The target was an ABC transporter ATP-binding protein from an unclassified Methanosarcina, or possibly one domain of it.

Target sequence: MIEVRNLSKSYGSTKAVNDISLSIGKGELFGLLGPNGSGKTTMIKMLTGQIKPTSGYLRVHGVDVLEDPIRVRELVGVVPEQETPPSFLTAEEYLYFVAKIQKMENYEKTCEKWFEFLDFRDQKNSLCKDLSRGTRQKLMFAQAFLHEPELAIIDEPLINLDPILPDRDFAFHKPL

Starting minibinder sequence: SKKKRKAYLAAKTVWIKKYFKKKGGRARVEVYDNGDDIRLYIYVYENDDDEDNAEEFVTHIDPRKLQ

Modelled complex:
């Protein structure tokens, strides 16, 4: 599913990711490296093709991220810990905005499915700033799944995801 | 084509700025485009005068869907 071999990323003298090798299989839950959050965002960026590693390689579903990052991004949904939706939009306005940017068809139906499935329909008209952190993570999860990926990468999940995606592969990144 | 992609991304930037202006805020958009990796960095300000409190988010654009 995800294969990482001797992966490193440096920013000047700082090694954000240092010689990481791991494999994440279908249906595996997996804690990633280190006691700190350092390198989590960098690892996610490399897994989605946003930045190049300094050395090593990584593949998603057998696809080398450097060779076909567009294909990898189709396969992966990312729920980041640190991204926040615009405070003065409602949850529904935010998802519709993202869907329109991505030129999704029938996005209202898709968004309603996720509001219902994640059990936060009663908050879809609430401003993003008024959502609890857990509900905001549900919103970010809905955003990550708008394009219907096969794999989810979730940074520090605050919600129980066990019953949500029985037929999809996903991986958790947690401090060890 | 590269020329069509640049025109599409410029129009999208204008659309994003108008969207947030209509909502009572402001957006600044930075485009990263290396062909295979197209990202929009969207910096949103809740008020027109709120220069220091941008909320940033990023979205990928699939270049195969620009047509």
């Amino acid at each position: 599913m995800i294969e990482v071999r001797n992966l490193s990323k440096s920013y000047g003298s700082t090694k954000a990711v240092n010689d990481i090798s791991l494999s994440i299989g279908k249906g595996e839950l997996f804690g990633l490296l280190g006691p700190n959050g350092s390198g989590k965002t960098t690892m996610i960026k490399m897994l989605t093709g946003q930045i190049k590693p300094t050395s090593g390689y990584l593949r998603v579903h057998g696809v080398d991220v450097l060779e076909d990052p567009i294909r990898v991004r189709e396969l992966v949904g990312v729920v980041p810990e640190q991204e926040t939706p615009p405070s003065f939009l409602t949850a529904e306005e935010y998802l519709y905005f993202v869907a329109k940017i991505q030129k999704m068809e029938n996005y209202e139906k898709t968004c309603e499915k996720w509001f219902e499935f994640l059990d936060f329909r009663d908050q879809k008209n609430s401003l993003c700033k008024d959502l609890s952190r857990g509900t905001r993570q549900k919103l970010m999860f809905a955003q990550a799944f708008l394009h219907e990926p096969e794999l989810a990468i979730i940074d520090e999940p605050l919600i129980n995801l066990d019953p949500i995606l029985p037929d999809r592969d996903f991986a958790f990144h947690k401090p060890l | 084509s590269k020329k069509k992609r640049k025109a599409y991304l410029a129009a999208k930037t204008v659309w994003i700025k108008k969207y947030f202006k209509k909502k009572g805020g402001r957006a600044r958009v930075e485009v990263y485009d290396n062909g295979d990796d197209i990202r929009l960095y969207i910096y949103v300000y809740e008020n027109d005068d709120d220069e220091d409190n941008a909320e940033e988010f990023v979205t990928h654009i699939d270049p195969r869907k620009l047509q």

All structures and binding outcomes here were computed, and none was measured in an experiment.

## Trial 1: W15F, D37Y

In the starting design, the first incumbent, helix residue W15 packed against target F97 and K100, and loop residue D37 formed a salt bridge with target R73. Together, W15F and D37Y were predicted to diminish binding sharply. No reliable binding mode emerged, perhaps because a smaller ring and a lost charge weakened separate anchors at once.

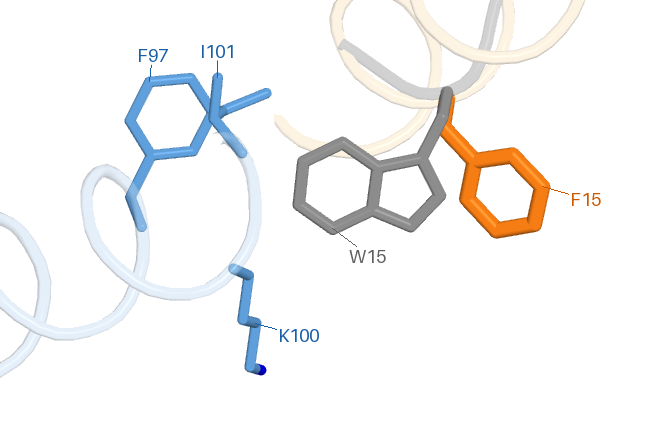
W15F near target F97, K100 and I101, overlaid on the incumbent's pose, with the old side chain gray, the new one orange and target residues blue. In every panel, a dashed line is a polar contact in that particular model; the description keeps to bonds found in a majority of the models.

## Trial 2: K12R, E46Q, P63G

Binder K12, in the helix, lay against target I101, while loop residues E46 and P63 touched target F88 and I70. The variant ranked worse. R12 hydrogen-bonded to the I101 backbone but brought its positive charge near target K103. Q46 kept F88, G63 lost I70, and the binder's R64 salt bridge moved from target E74 to D68. Repulsion and a looser loop may both have contributed.

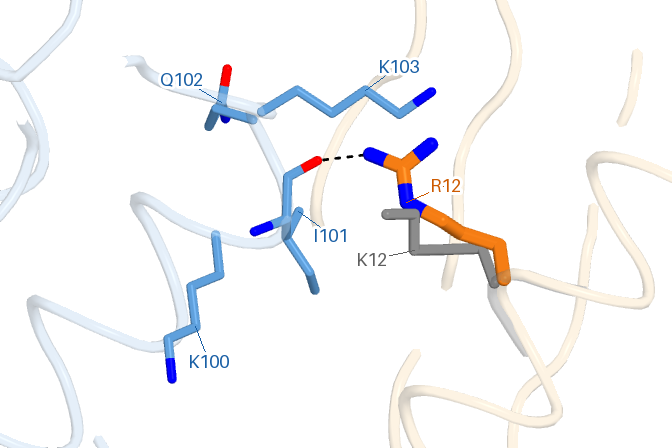
K12R beside target K100, I101, Q102 and K103.

## Trial 3: Y8F, E46D, V58H

Binder helix residue Y8 rested on target K103, E46 on F88, and V58, in the third strand, grazed E83. Predicted binding was weaker. F8 kept its packing and H58 gained a hydrogen bond to E83, but the shorter D46 scarcely reached F88, a possible source of the loss.

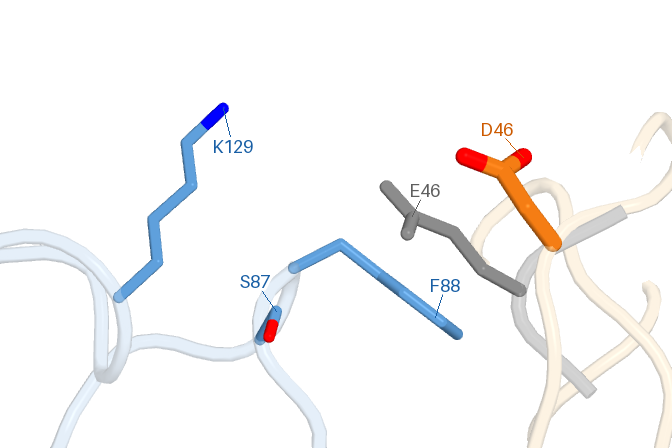
E46D with target S87, F88 and K129.

## Trial 4: W15F, H60E

W15F again altered the ring facing target F97 and K100, this time alongside third-strand H60, which packed on target Q50 and R73. The pair ranked far worse. The binder could not be placed with confidence. W15F was a recurring suspect, although its effect was not separated from that of H60E.

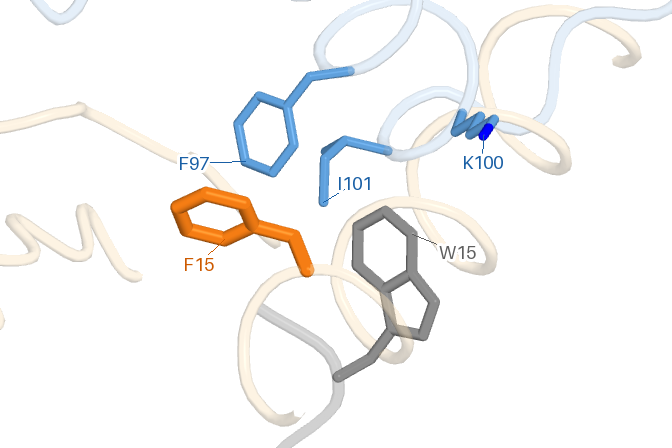
W15F and target F97, K100 and I101, with the variant superimposed on the incumbent's pose.

## Trial 5: Y19I, K23Y

On the binder helix, Y19 covered target L89 and F97, while K23 touched F88 and L89 and formed a salt bridge with E93. The variant was predicted to bind much more weakly. Its placement was uncertain, plausibly because both an aromatic contact and a charge pair had been removed.

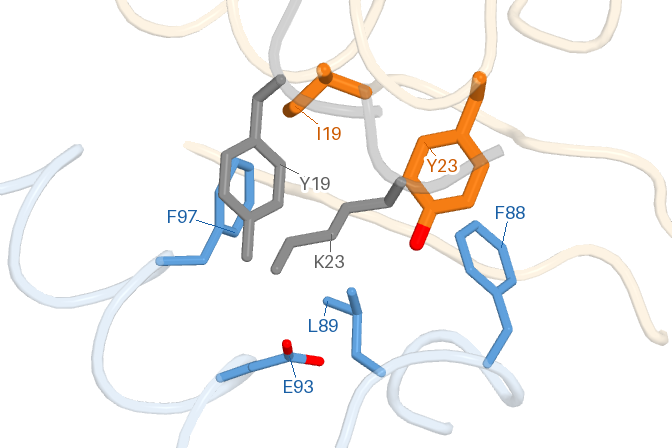
K23Y and Y19I, overlaid on the incumbent's pose, near target F88, L89, E93 and F97.

## Trial 6: K12P, H60N

These mutations replaced the binder lysine against target I101 and the histidine against Q50 and R73. Predicted binding fell steeply. No dependable complex was obtained. Proline lacks the backbone NH that a helix needs, so it may have distorted the binder, though N60 could also have contributed.

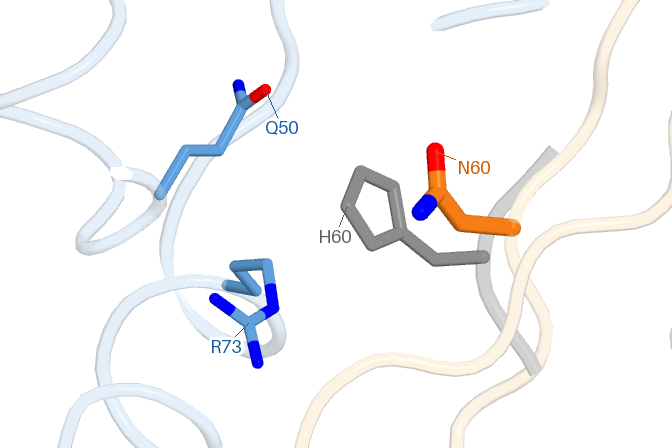
H60N beside target Q50 and R73.

## Trial 7: D37I, F57T, H60F

Binder D37 paired with target R73, third-strand F57 packed on Y94 and F97, and H60 touched Q50 and R73. This combination ranked far below the incumbent. It had no convincing docked arrangement. Threonine probably could not fill the space beside the target's aromatic rings, and both residues facing R73 had become nonpolar.

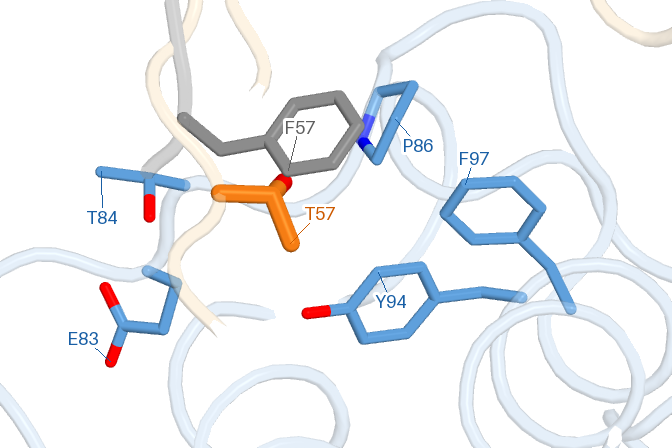
F57T among target E83, T84, P86, Y94 and F97.

## Trial 8: E55D, R64K, Q67S

Third-strand E55 packed on target P86 and S87 and hydrogen-bonded to S87. Binder loop residue R64 touched target I70 and paired with E74, whereas Q67 had no stable partner. The mutations were predicted to diminish binding. D55 kept bonding to S87 and added target T84, and S67 stayed free. K64 retained the salt bridge but left I70, which may have outweighed the gains.

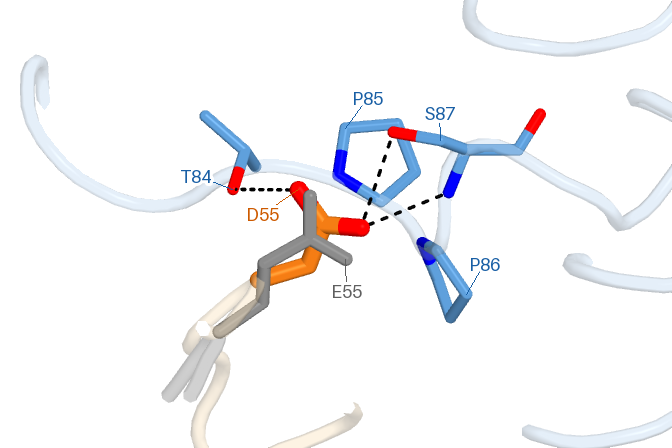
E55D with target T84, P85, P86 and S87.

## Trial 9: K12M, I16S

One helical turn apart on the binder, K12 packed on target I101, and I16 on F97 and I101. The variant was predicted to bind far more tightly and became the incumbent. M12 kept I101, S16 touched only F97, and binder Y8 gained hydrogen bonds to the target backbone at K100 and I101. Binder D37 now packed on R73 without a salt bridge. Removing a positive charge near target K100 and K103 may have helped, as may a smaller residue letting the helix settle, but neither mutation was tested alone.

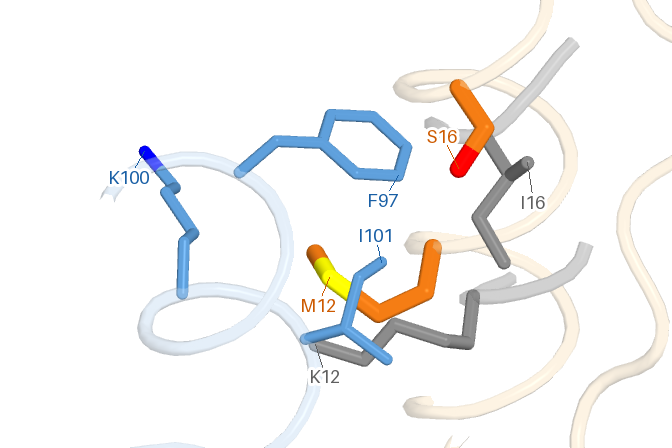
I16S and K12M facing target F97, K100 and I101.

## Trial 10: W15F, D37Y, T59V

In the new incumbent, W15 touched target F97, K100 and I101, and D37 lay against R73. Third-strand T59 packed on target I101 and hydrogen-bonded to Q102. The triple mutant ranked far worse. Like every variant carrying W15F, it lacked a trustworthy pose, suggesting that this surface needed the larger indole ring.

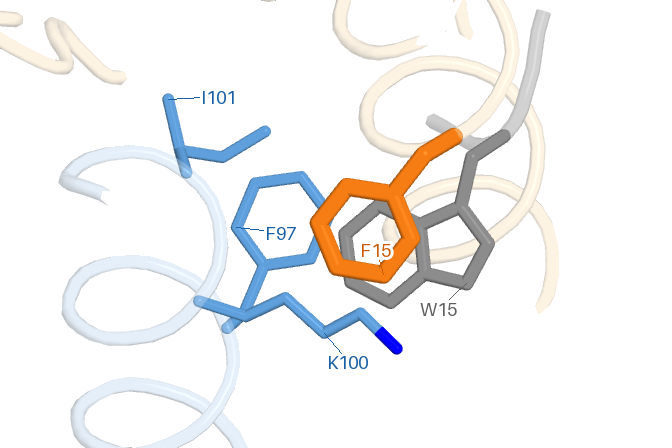
W15F, superimposed on the incumbent's pose, with target F97, K100 and I101.

## Trial 11: R26K, T59V, D62N

Binder R26, in the first strand, had no lasting target contact, T59 met target I101 and Q102, and loop residue D62 brushed I70. The set was predicted to boost binding, and all three mutations were carried forward. V59 packed on target V98, I101 and Q102, N62 hydrogen-bonded to E74, and K26 remained unengaged. Binder H60 exchanged Q50 for a backbone hydrogen bond to Q102, and R64 paired with D68. Valine probably suited the nonpolar patch, while a neutral amide could approach E74 without repulsion. T59V therefore seemed an unlikely cause of the preceding result.

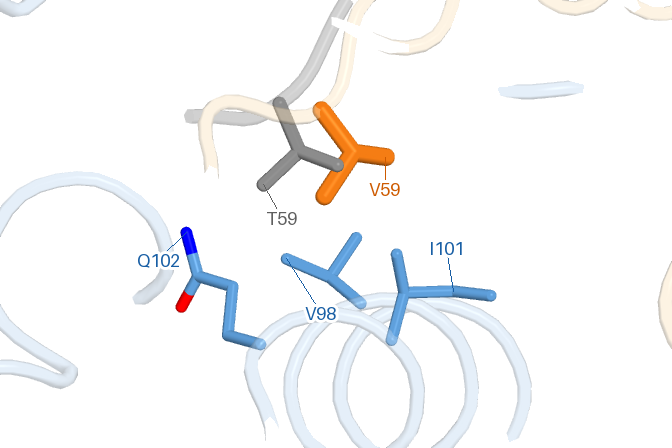
T59V against target V98, I101 and Q102.

## Trial 12: Y19F, G35D, D36V

Binder Y19 lay on target L89 and F97. In the loop, G35 had no steady partner, while D36 packed on target P69 and I70 and hydrogen-bonded through its backbone to R73. Predicted binding was essentially unchanged, and the incumbent stayed. F19 preserved the ring contacts, D35 skimmed I70, and V36 kept I70 and the backbone bond. Neither the Y19 hydroxyl nor the D36 charge appeared essential.

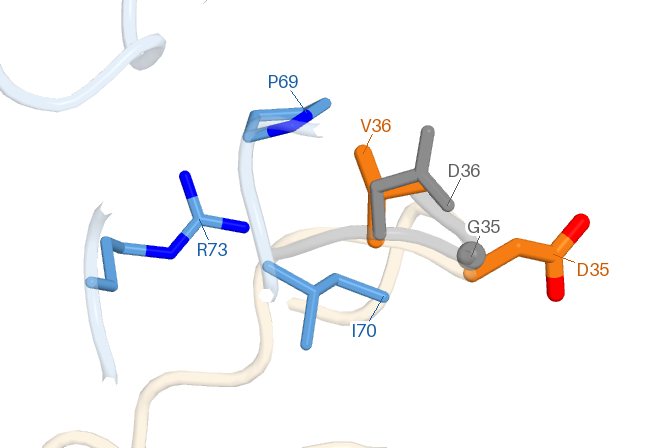
D36V and G35D near target P69, I70 and R73.

## Trial 13: D36K, R64K, L66V

Binder D36 engaged target P69, I70 and R73, R64 paired with D68 and packed on I70, and L66, near the chain end, grazed K103. A large drop in binding was predicted. Both lysines lost steady contact with the target, while V66 remained marginal. Repulsion between K36 and target R73 may have compounded the loss of the arginine's contacts.

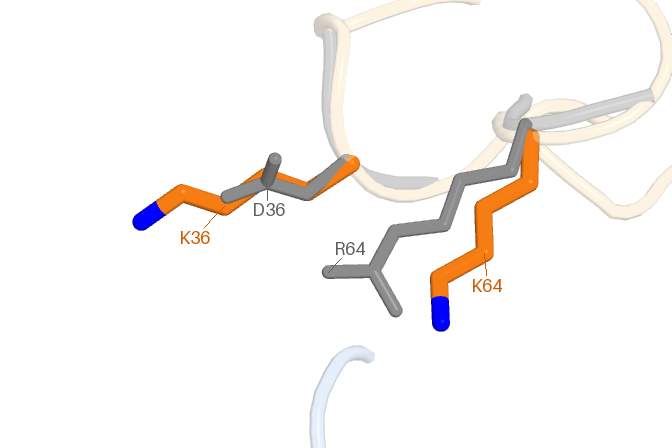
D36K and R64K, with the old binder laid onto the new pose and no target residue close enough to draw.

## Trial 14: M12I, D36F, F57L

Binder M12 touched target I101, D36 met P69, I70 and R73, and F57 packed on P86, Y94 and F97. The variant ranked worse. The new residues kept these partners except P69, but binder W15 lost I101 and D37 lost R73. Altered side-chain shapes may have loosened the fit, though the contacts did not single out a cause.

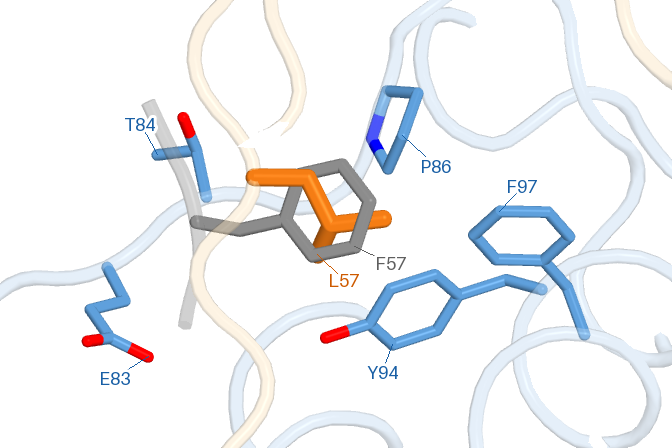
F57L with target E83, T84, P86, Y94 and F97.

## Trial 15: F20L, E46Q, R64K

Binder helix residue F20 packed on target P86, L89 and F97, E46 on F88, and R64 engaged D68 and I70. This design was predicted to bind more weakly. L20 traded P86 for F88, Q46 kept F88, and K64 held I70 but paired with E74 instead of D68. Binder L40 also lost I101. With so much contact preserved, the reason was unclear.

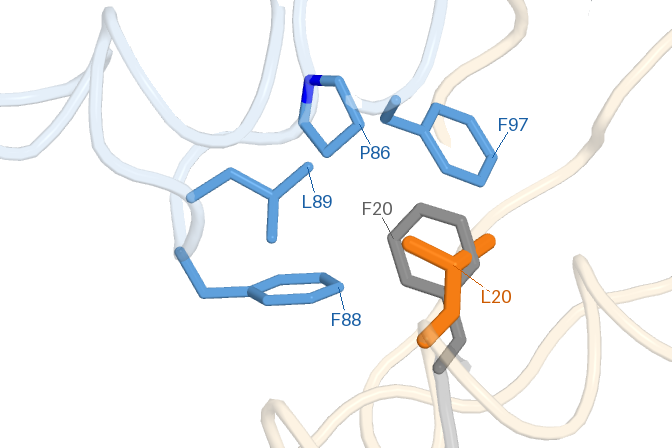
F20L among target P86, F88, L89 and F97.

## Trial 16: D37Y, H60P

Binder D37 rested against target R73, and the H60 backbone hydrogen-bonded to Q102. The pair was predicted to diminish binding. Both contacts survived, but binder V59 lost Q102 and K65 lost its backbone bond to target K103. Proline may have strained this end of the strand. The retained pose suggested that D37Y need not prevent docking.

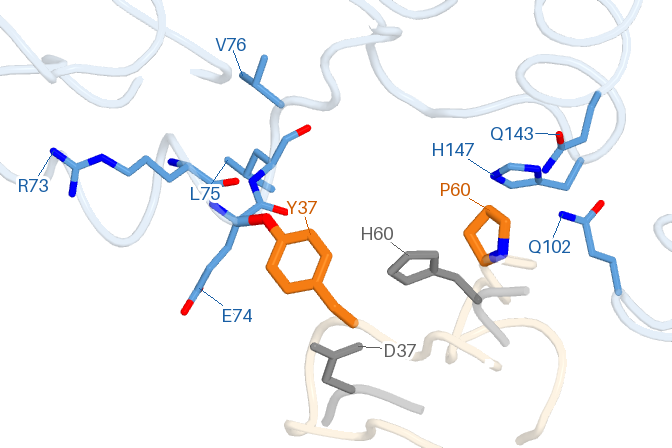
D37Y and H60P with target R73, E74, L75, V76, Q102, Q143 and H147.

## Trial 17: Y19K, Y41D, N62D

Binder Y19 covered target L89 and F97, second-strand Y41 made no consistent target contact, and N62 hydrogen-bonded to E74. The variant ranked below the incumbent. K19 touched only F97, D41 stayed unengaged, and D62 lost the E74 bond. Removing the ring and restoring an acid near E74 were both plausible penalties.

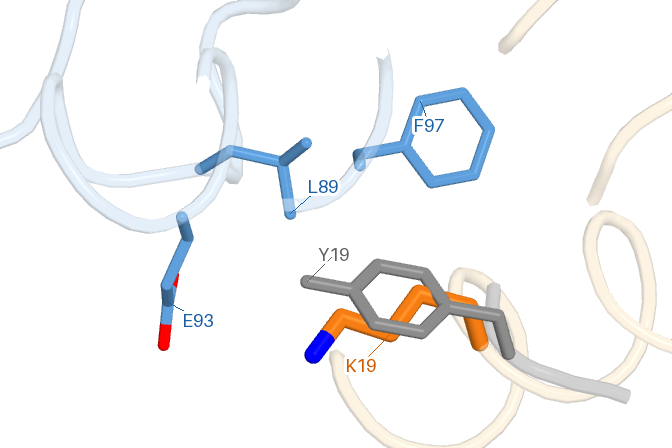
Y19K near target L89, E93 and F97.

## Trial 18: D36E, E46Q, R64K

Binder D36 contacted target P69, I70 and R73, E46 lay on F88, and R64 met D68 and I70. Weaker binding was predicted. E36 and K64 had no stable partners, Q46 hardly reached F88, and binder D37 lost R73. Since E36 kept its negative charge, charge alone seemed insufficient to hold this loop in place.

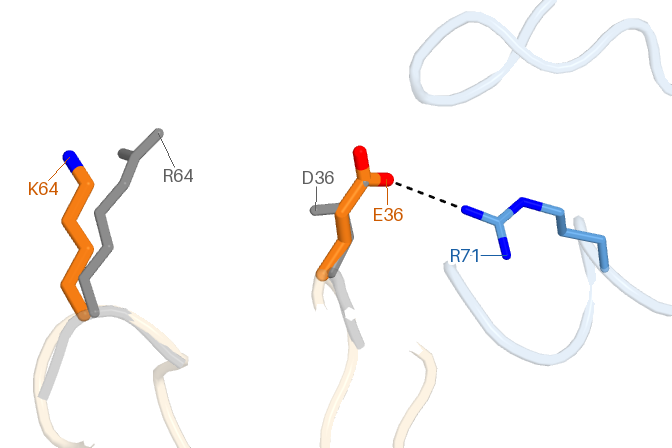
R64K and D36E near target R71, with the old binder laid onto the new pose.

## Final design and target preferences

The best design came from trial 11 and carried K12M, I16S, R26K, T59V and D62N. It ranked far better than the start, with a confidently predicted interface.

Final sequence: SKKKRKAYLAAMTVWSKKYFKKKGGKARVEVYDNGDDIRLYIYVYENDDDEDNAEEFVVHINPRKLQ

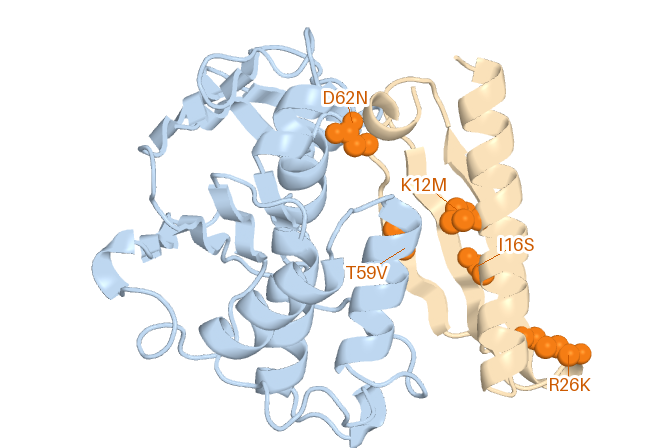
The final complex, with the target pale blue, the binder pale orange and side chains that differ from the start as orange spheres.

The predictions favored broad nonpolar coverage of target P86, L89, Y94, F97, V98 and I101. On the binder, this meant tryptophan at 15, aromatic rings at 19, 20 and 57, and valine at 59, with methionine at 12 paired with a small serine at 16.

Around that patch, the favored design placed binder K23 against target E93, E46 on F88, E55 at S87, neutral N62 at E74, and R64 against D68 and I70. Y8 bonded to the target backbone, while the binder backbone at 36, 60 and 65 bonded to R73, Q102 and K103.

The predictions argued against smaller side chains at binder 15, 20 and 57, positive charge at 12 or 36, an acid at 62, and proline at 12 or 60. Every variant that replaced E46, H60 or R64 also ranked worse. Because mutations were always combined, these preferences for individual positions remained inferences.